User: A phenylalanine on one of my target's loops sits among several binder side chains. The target is an ABM domain-containing protein from Hylemonella gracilis, possibly just one domain of it.

Target: MVKHAHTQTFLEKPMSLKQMILAATLSAGSLLGAGQAFAADAPPDIKESPNGEIAVVATLEVKSGSEADFEKISRMSIMCSRLEPGNVSFTIHKALDTSKPTYVMYEVWRTKAALQSHFFQPYTQALFGAFKQHLSAPPAMSFIAELTPAPRSKPAQTDPKVLAECR

Starting 78-residue minibinder: PELSPEEFRIMMDFLRRYVAGEVTAQDMVLFRMDHPNPDLINGIKDTYDNFKGLSPAQFRRGLDILEGLYREYVRRQQ

A model of the two together, with the target as the first chain:
Amino acid sequence: MVKHAHTQTFLEKPMSLKQMILAATLSAGSLLGAGQAFAADAPPDIKESPNGEIAVVATLEVKSGSEADFEKISRMSIMCSRLEPGNVSFTIHKALDTSKPTYVMYEVWRTKAALQSHFFQPYTQALFGAFKQHLSAPPAMSFIAELTPAPRSKPAQTDPKVLAECR
Amino acid sequence: PELSPEEFRIMMDFLRRYVAGEVTAQDMVLFRMDHPNPDLINGIKDTYDNFKGLSPAQFRRGLDILEGLYREYVRRQQ
């Protein structure tokens, strides 16, 4: 039997997913249990680097005939990613020494958190769609640390959201 | 429109594996390639952004609560 009638809520309208997430957060967080906050915001198979930076190299084999379409989306990803304050470098290179269309991505991120922020960007989402559509094989990826890192400039005071095409 | 039941299940499976420490860097890349729907990806991001201040036990409990809320949402659509 429901005491004092139904719950005193405004749940007459269907909740959105965002509202469900917020409610679940508050409900789970209201229980006494002050443990250490969940800190693993990067994939667990990435070891700590000496200076906190994470570099990524990816080798991408593109379907013959897809080069122009792949490069168009890639140029957008480059432009938008370089506006992220956590980005040190973001480049995509076309191989000059292979018969198949091959590209190499090289990225440097200031922290694991910066890499994770990049992972969730809409233009990164679009780039993964381009991988699905245009690659002839799964990307070959490595997460690496630069030996004797070059001196870094200060982060740019920019935000990819200032450009409509990056939102 | 909200995620379909199948998409919601995929999101929950990913988040449960993620909080358990079972998602590698390669798994994340392949997941994004296989599941390009922005609503699914945004659901994962929104859950992470809201839950990241919780302990792992609270995070898992939050996922159980979220699933219950979604099941009620689905029931109300019938």
């Amino acid at each position: 039997m429901v005491k004092h009638a139904h719950t005193q809520t405004f749940l007459e309208k269907p909740m959105s997913l965002k509202q469900m997430i917020l409610a679940a957060t508050l409900s789970a967080g209201s229980l006494l249990g002050a443990g250490q906050a969940f800190a693993a915001d990067a994939p667990p198979d990435i070891k700590e680097s000496p200076n906190g930076e994470i570099a990524v190299v990816a080798t991408l084999e593109v379907k013959s005939g897809s080069e122009a379409d792949f490069e168009k989306i890639s140029r957008m990803s480059i432009m938008c990613s370089r506006l992220e304050p956590g980005n040190v470098s973001f480049t995509i290179h076309k191989a000059l020494d292979t018969s198949k269309p091959t590209y190499v991505m090289y990225e440097v991120w200031r922290t694991k958190a910066a890499l994770q922020s990049h992972f969730f960007q809409p233009y990164t989402q679009a780039l993964f769609g381009a991988f699905k559509q245009h690659l002839s094989a799964p990307p070959a990826m490595s997460f690496i640390a630069e030996l004797t890192p070059a001196p870094r400039s200060k982060p740019a005071q920019t935000d990819p959201k200032v450009l409509a095409e990056c939102r | 429109p909200e995620l379909s039941p199948e998409e919601f299940r995929i999101m929950m499976d990913f988040l449960r594996r993620y909080v358990a420490g079972e998602v590698t860097a390669q798994d994340m890349v392949l997941f994004r390639m296989d599941h390009p729907n922005p609503d699914l990806i945004n659901g994962i991001k929104d859950t992470y952004d809201n839950f990241k201040g919780l302990s792992p036990a609270q995070f898992r409990r939050g996922l159980d609560i979220l699933e219950g809320l979604y099941r009620e949402y689905v029931r109300r659509q019938q």

What surrounds that residue?

Expert: Binder Tyr18, Val19, Pro56 and Phe59 enclose it, target Phe38. The binder's second helix lies near target Phe119 and Phe128, while its third and fourth meet the target helix around Ile21. All structures and outcomes here are computed, not measured.

User: How does Ala25→Ile + Met28→Ile + Tyr48→Met alter the interaction?

Expert: The predicted interaction is diminished. Binder Ile25 reaches target Phe119 but loses the backbone hydrogen bond to Asp45, and the shorter, branched Ile28 lets go of Phe119. Binder Met48 trades target Asp41 and Gln116 for Phe120.

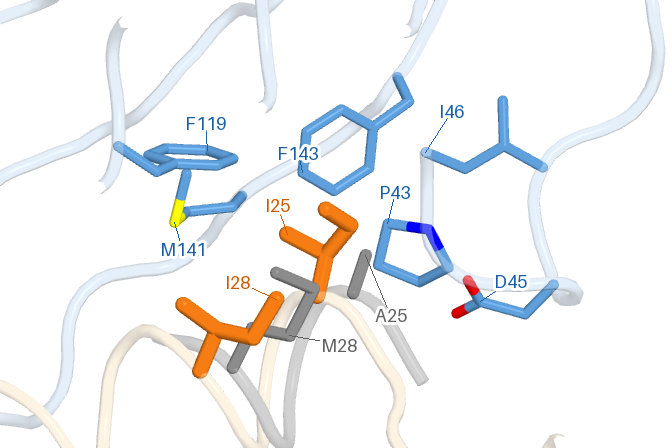
Ala25→Ile and Met28→Ile near target Pro43 and Phe119, with old side chains gray, new ones orange and target residues blue. Throughout, dashed lines are the polar contacts of just the one model drawn; the discussion ignores those that don't recur across predictions.

User: Does Asp46→Ser + Phe51→Gly + Arg61→Leu keep, gain or lose binding?

Expert: It is likely to lose a great deal, and no reliable bound arrangement emerges. Glycine removes the ring that covered target Ala24 and Thr25 and may loosen the binder's third helix, but the new contacts are unknown.

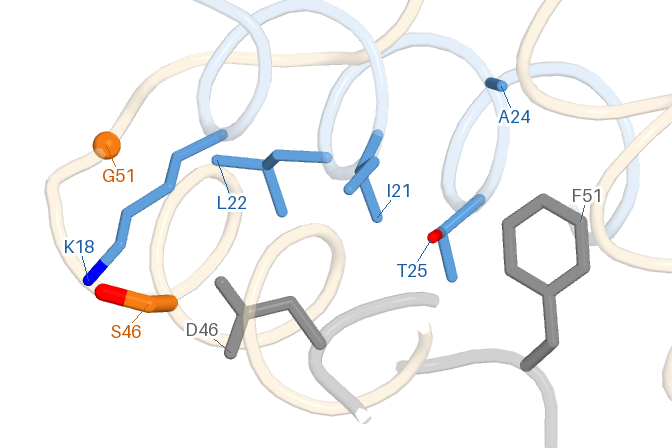
Phe51→Gly and Asp46→Ser, overlaid on the earlier design's pose, near target Ile21, Ala24 and Thr25.

User: Will Leu3→Lys + Met33→Thr + Asp46→Gly engage the target more strongly?

Expert: No, less strongly, by prediction. Binder Lys3 still meets target Leu17, but the short Thr33 gives up target Phe131 and Pro139. Glycine at 46 may also destabilize its helix.

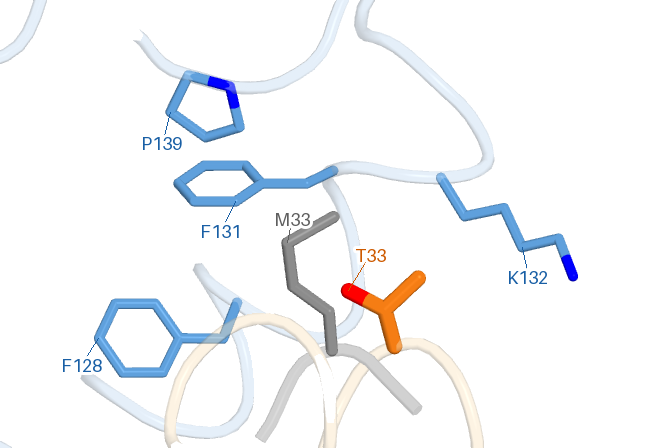
Met33→Thr near target Phe131, Lys132 and Pro139.

User: Does Ala25→Leu + Phe51→Leu + Tyr70→Glu weaken binding?

Expert: Yes, it is predicted to. Binder Leu25 loses target Ile46 and the Asp45 hydrogen bond, Leu51 loses target Ala24, and charged Glu70 only grazes the nonpolar target Met20.

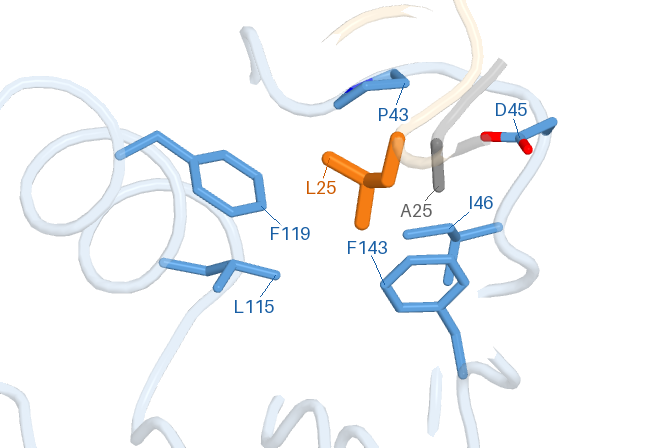
Ala25→Leu near target Pro43, Ile46 and Phe143.

User: What does Gln26→Arg + Tyr48→Met + Ile65→Thr do to the interaction?

Expert: The modelled interaction is enhanced, making this the running best. Binder Arg26 rests against target Met141, and Met48 moves onto target Phe120, a suitably nonpolar partner. Binder Thr65 keeps only target Ala24. Met48 also appeared in a weaker variant, so it cannot claim the gain alone.

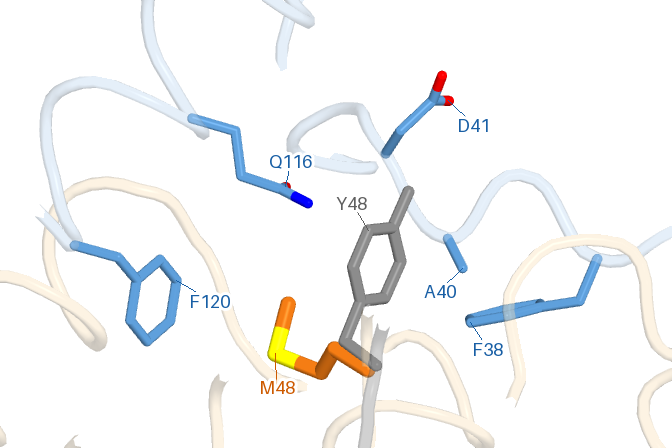
Tyr48→Met near target Asp41, Gln116 and Phe120.

User: On that design, what is expected of Ala25→Ile + Arg32→Ala + Tyr70→Phe?

Expert: It is likely to keep its binding, and the running best stays. Binder Ile25 adds target Pro43, Leu115 and Phe119, perhaps offsetting the hydrogen bonds lost at 25 and 32. Binder Phe70 still covers target Met20.

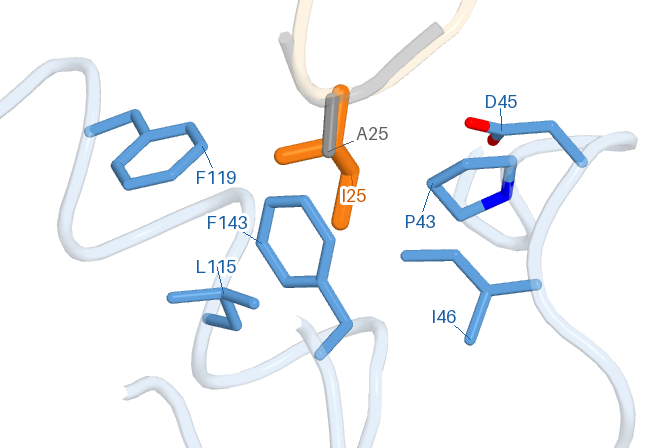
Ala25→Ile near target Pro43, Leu115 and Phe119.

User: Will Ile41→Arg + Phe51→Leu + Leu66→Phe bind more strongly?

Expert: No, much less strongly in the prediction. Binder Phe66 adds target Leu17 and Arg41 keeps target Gln125, but Leu51 again loses target Ala24. The salt bridge from binder Asp34 to target Lys132 also disappears.

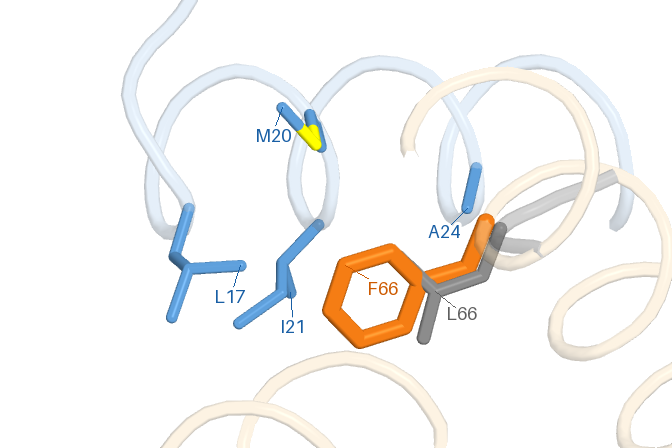
Leu66→Phe near target Leu17, Met20 and Ile21.

User: Does Ala25→Phe + Arg32→Phe + Phe51→Met weaken binding?

Expert: No, it greatly strengthens predicted binding and becomes the running best. Binder Phe25 fills a largely nonpolar pocket of target Pro43, Ile46, Ile54, Leu115, Phe119 and Phe143, also touching Lys112 and Gln116. Binder Phe32 exchanges arginine's hydrogen bonds for packing among target Phe120, Gln125 and Phe128, while Met51 keeps target Ala24 and Thr25. Burying the two rings plausibly helps, though neither is tested alone.

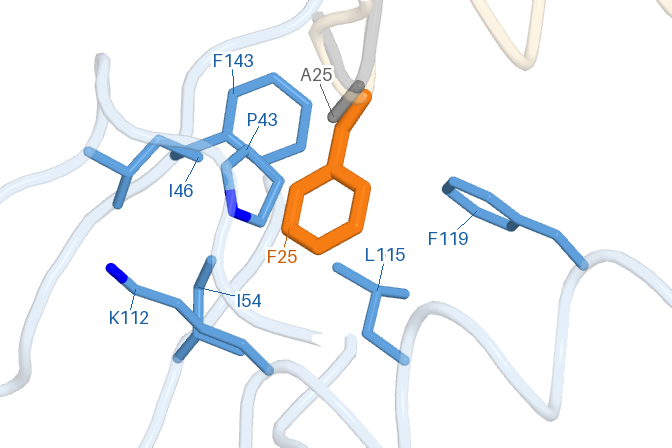
Ala25→Phe among target Ile46, Ile54, Leu115, Phe119 and Phe143.

User: From there, how does Phe25→Trp + Val29→Ile + Thr65→Asp change the interaction?

Expert: The computed interaction is essentially unaltered, so nothing carries forward. Binder Trp25 occupies the same pocket and bonds through its backbone to target Asp45. Ile29 keeps valine's partners, and Asp65 hydrogen-bonds to target Ser27. The pocket seems to accept a larger ring.

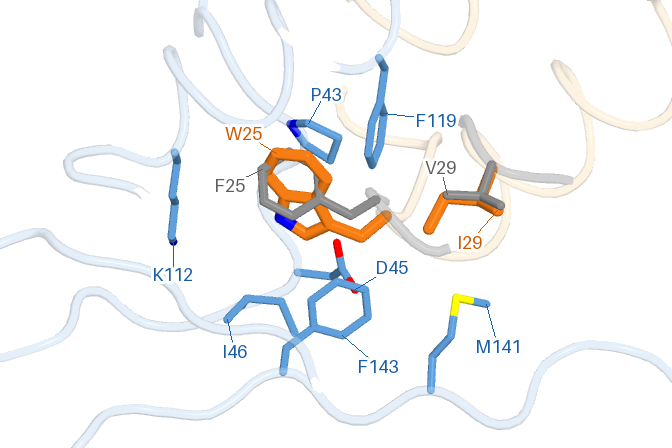
Phe25→Trp and Val29→Ile near target Ile46, Phe119 and Met141.

User: Should Met28→His + Met51→Glu + Arg61→Met keep, gain or lose binding?

Expert: It is likely to lose heavily. Binder His28 adds target Phe120 and Met61 meets target Leu31, but Glu51 loses target Ala24. A charge probably suits that small nonpolar surface poorly.

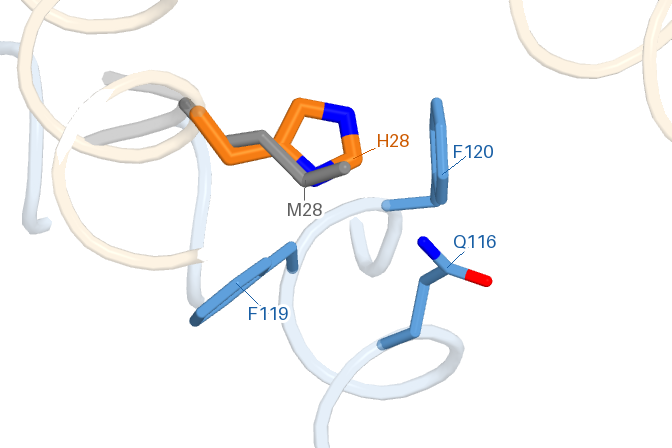
Met28→His near target Gln116, Phe119 and Phe120.

User: Will Val23→Ala + Phe32→Lys + Lys45→Arg hold the target more tightly?

Expert: No, far less tightly, as modelled. Binder Lys32 puts a charge beside target Phe119 and Phe128 and loses Phe120 and Gln125. Ala23 has no lasting contact, and the Asp34 salt bridge goes. Binder Arg45 gains a hydrogen bond to target Phe120's backbone, apparently too little to compensate.

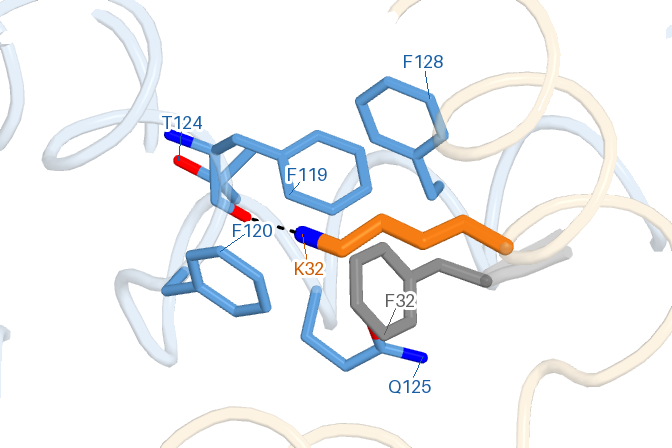
Phe32→Lys near target Phe119, Phe120 and Phe128.

User: Does Val23→Ala + Arg26→Lys + Leu69→Glu weaken binding?

Expert: Yes, according to the prediction. In the running best, binder Arg26 hydrogen-bonds to target Met141's backbone and touches Phe143. Lysine keeps the charge but loses both interactions. Binder Glu69 also sets a charge against target Met20.

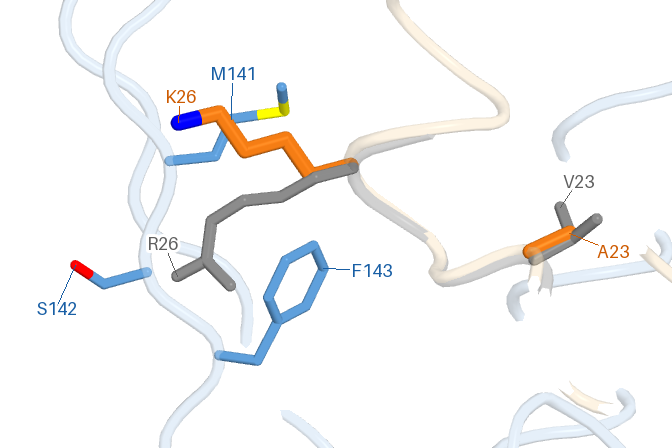
Arg26→Lys and Val23→Ala, with target Met141, Ser142 and Phe143.

User: How does Met33→Tyr + Gly43→Trp + Lys52→Met affect the interaction?

Expert: The predicted interaction is diminished. Binder Trp43 gains target Leu17, Lys18 and Ile21, while Met52 stays peripheral. Binder Tyr33 reaches target Lys132 and Pro138 but leaves Phe128, as does Val29. Lost packing on that ring may outweigh the additions.

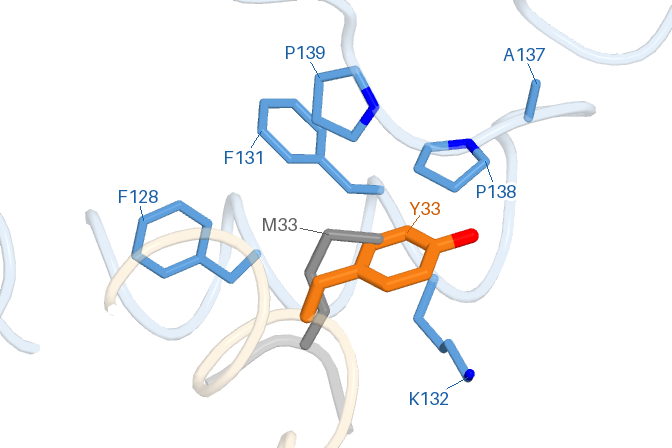
Met33→Tyr near target Phe128, Phe131 and Pro138.

User: What is the outlook for Met51→Asp + Pro56→Trp + Gln58→Ile?

Expert: It is likely to lose much of its binding. Binder Trp56 hydrogen-bonds to target Phe38's backbone and Ile58 meets target Ala28 and Leu31, but Val19 leaves Phe38. The short, charged Asp51 loses target Ala24 and scarcely reaches Thr25.

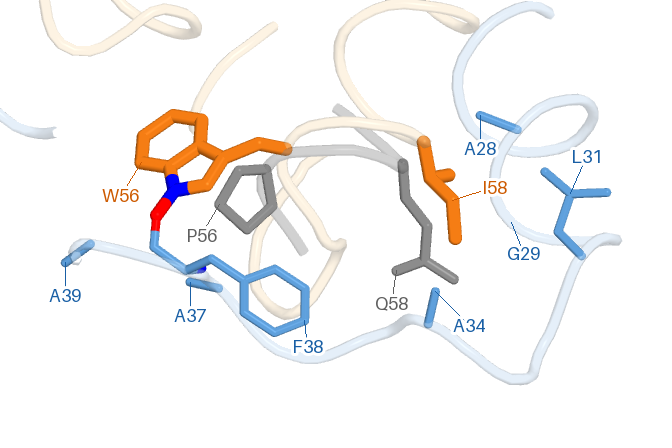
Pro56→Trp and Gln58→Ile near target Ala28, Leu31 and Phe38.

User: Will Phe32→Thr + Gly62→Met + Leu69→Phe engage more strongly?

Expert: No, predicted binding is far weaker. Binder Thr32 retains only target Phe128. Met62 and Phe69 add contacts around target Ala24, yet their bulk may shift the binder, since Tyr18 loses its hydrogen bond to target Gln116.

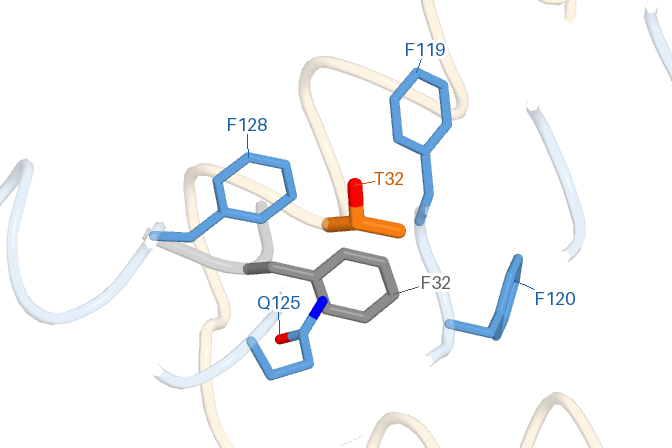
Phe32→Thr near target Phe120, Gln125 and Phe128.

User: Does Val29→Ile + Ile44→Ser + Asp46→Asn weaken binding?

Expert: Yes, it is expected to. Binder Ser44 abandons target Phe120, Ile29 trades target Phe128 for Phe143, and Asn46 remains marginal. Ile29 was tolerated earlier, making the small, polar serine the likelier cause.

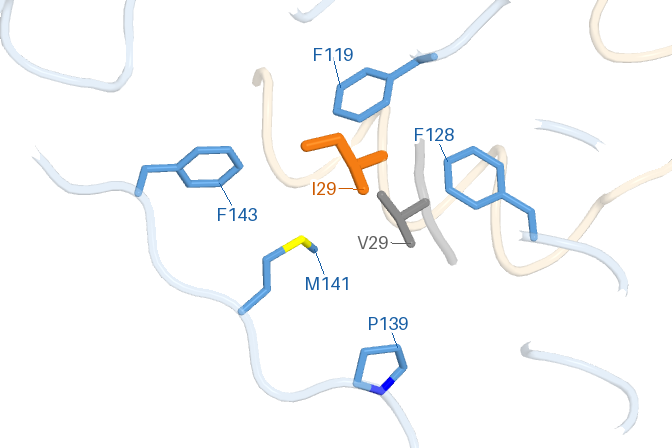
Val29→Ile near target Phe128, Met141 and Phe143.

User: How does Asn50→Phe + Thr65→Asn + Gln77→Glu alter the interaction?

Expert: It leaves the modelled interaction about the same, and the running best stands. Binder Phe50 adds target Lys18 and Leu22, Asn65 keeps target Ala24, and Glu77 only brushes target Pro14. The extra contact brings no evident net gain.

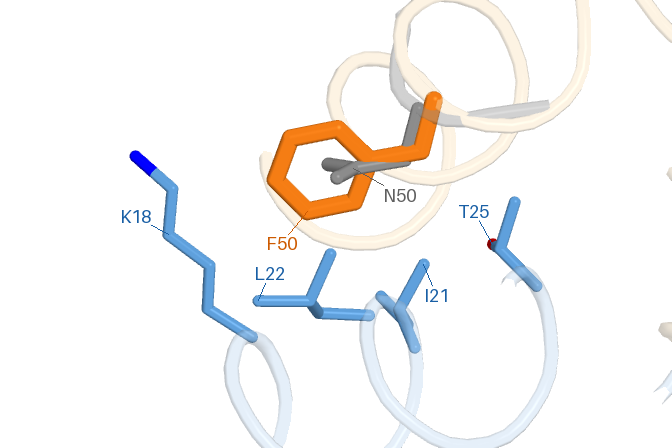
Asn50→Phe near target Lys18, Ile21, Leu22 and Thr25.

User: Does Val29→Ala + Met51→Leu + Leu69→Phe keep, gain or lose binding?

Expert: It is likely to lose binding. Binder Ala29 keeps its partners with less bulk, and Phe69 adds target Ala23 and Ala24. Binder Leu51 once more misses Ala24, as in the other weakened variants carrying it.

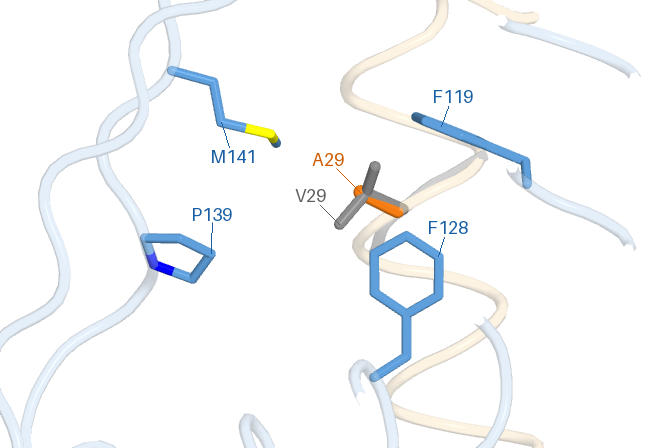
Val29→Ala near target Phe119, Phe128 and Met141.

User: Which design is best overall?

Expert: The one carrying Ala25→Phe + Gln26→Arg + Arg32→Phe + Tyr48→Met + Phe51→Met + Ile65→Thr. It is predicted to bind far better than the start, with a confidently modelled interface.

Its sequence: PELSPEEFRIMMDFLRRYVAGEVTFRDMVLFFMDHPNPDLINGIKDTMDNMKGLSPAQFRRGLDTLEGLYREYVRRQQ

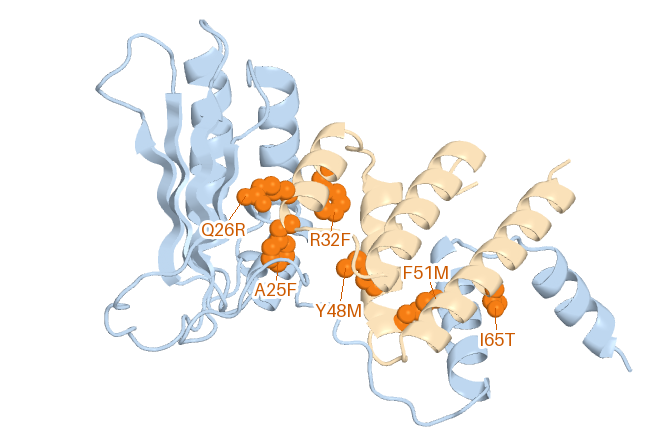
The final complex, with the target pale blue, the binder pale orange and side chains that differ from the start as orange spheres.

User: What does this target want from a binder?

Expert: Substitutions came in groups, so each preference is an inference. The predictions favor an aromatic ring at binder position 25, in the pocket lined by target Ile46, Leu115, Phe119 and Phe143, and phenylalanine at 32, between target Phe120 and Phe128. Around these, they favor binder Arg26 reaching target Met141's backbone, and nonpolar side chains at 28, 29, 33, 44 and 48 against the target's phenylalanine-rich surface.

Binder position 51 does best with methionine or phenylalanine, spanning target Ala24 and Thr25. The best design also keeps target Phe38 enclosed, Met20 covered, and Lys132 paired with binder Asp34, while binder position 65 tolerates several polar residues.

The predictions argue against glycine, leucine or acids at 51, replacing Phe32 with lysine or threonine, small polar residues at 33 or 44, and glutamate beside target Met20. Added bulk elsewhere is no guarantee, as several variants gain contacts while losing predicted binding.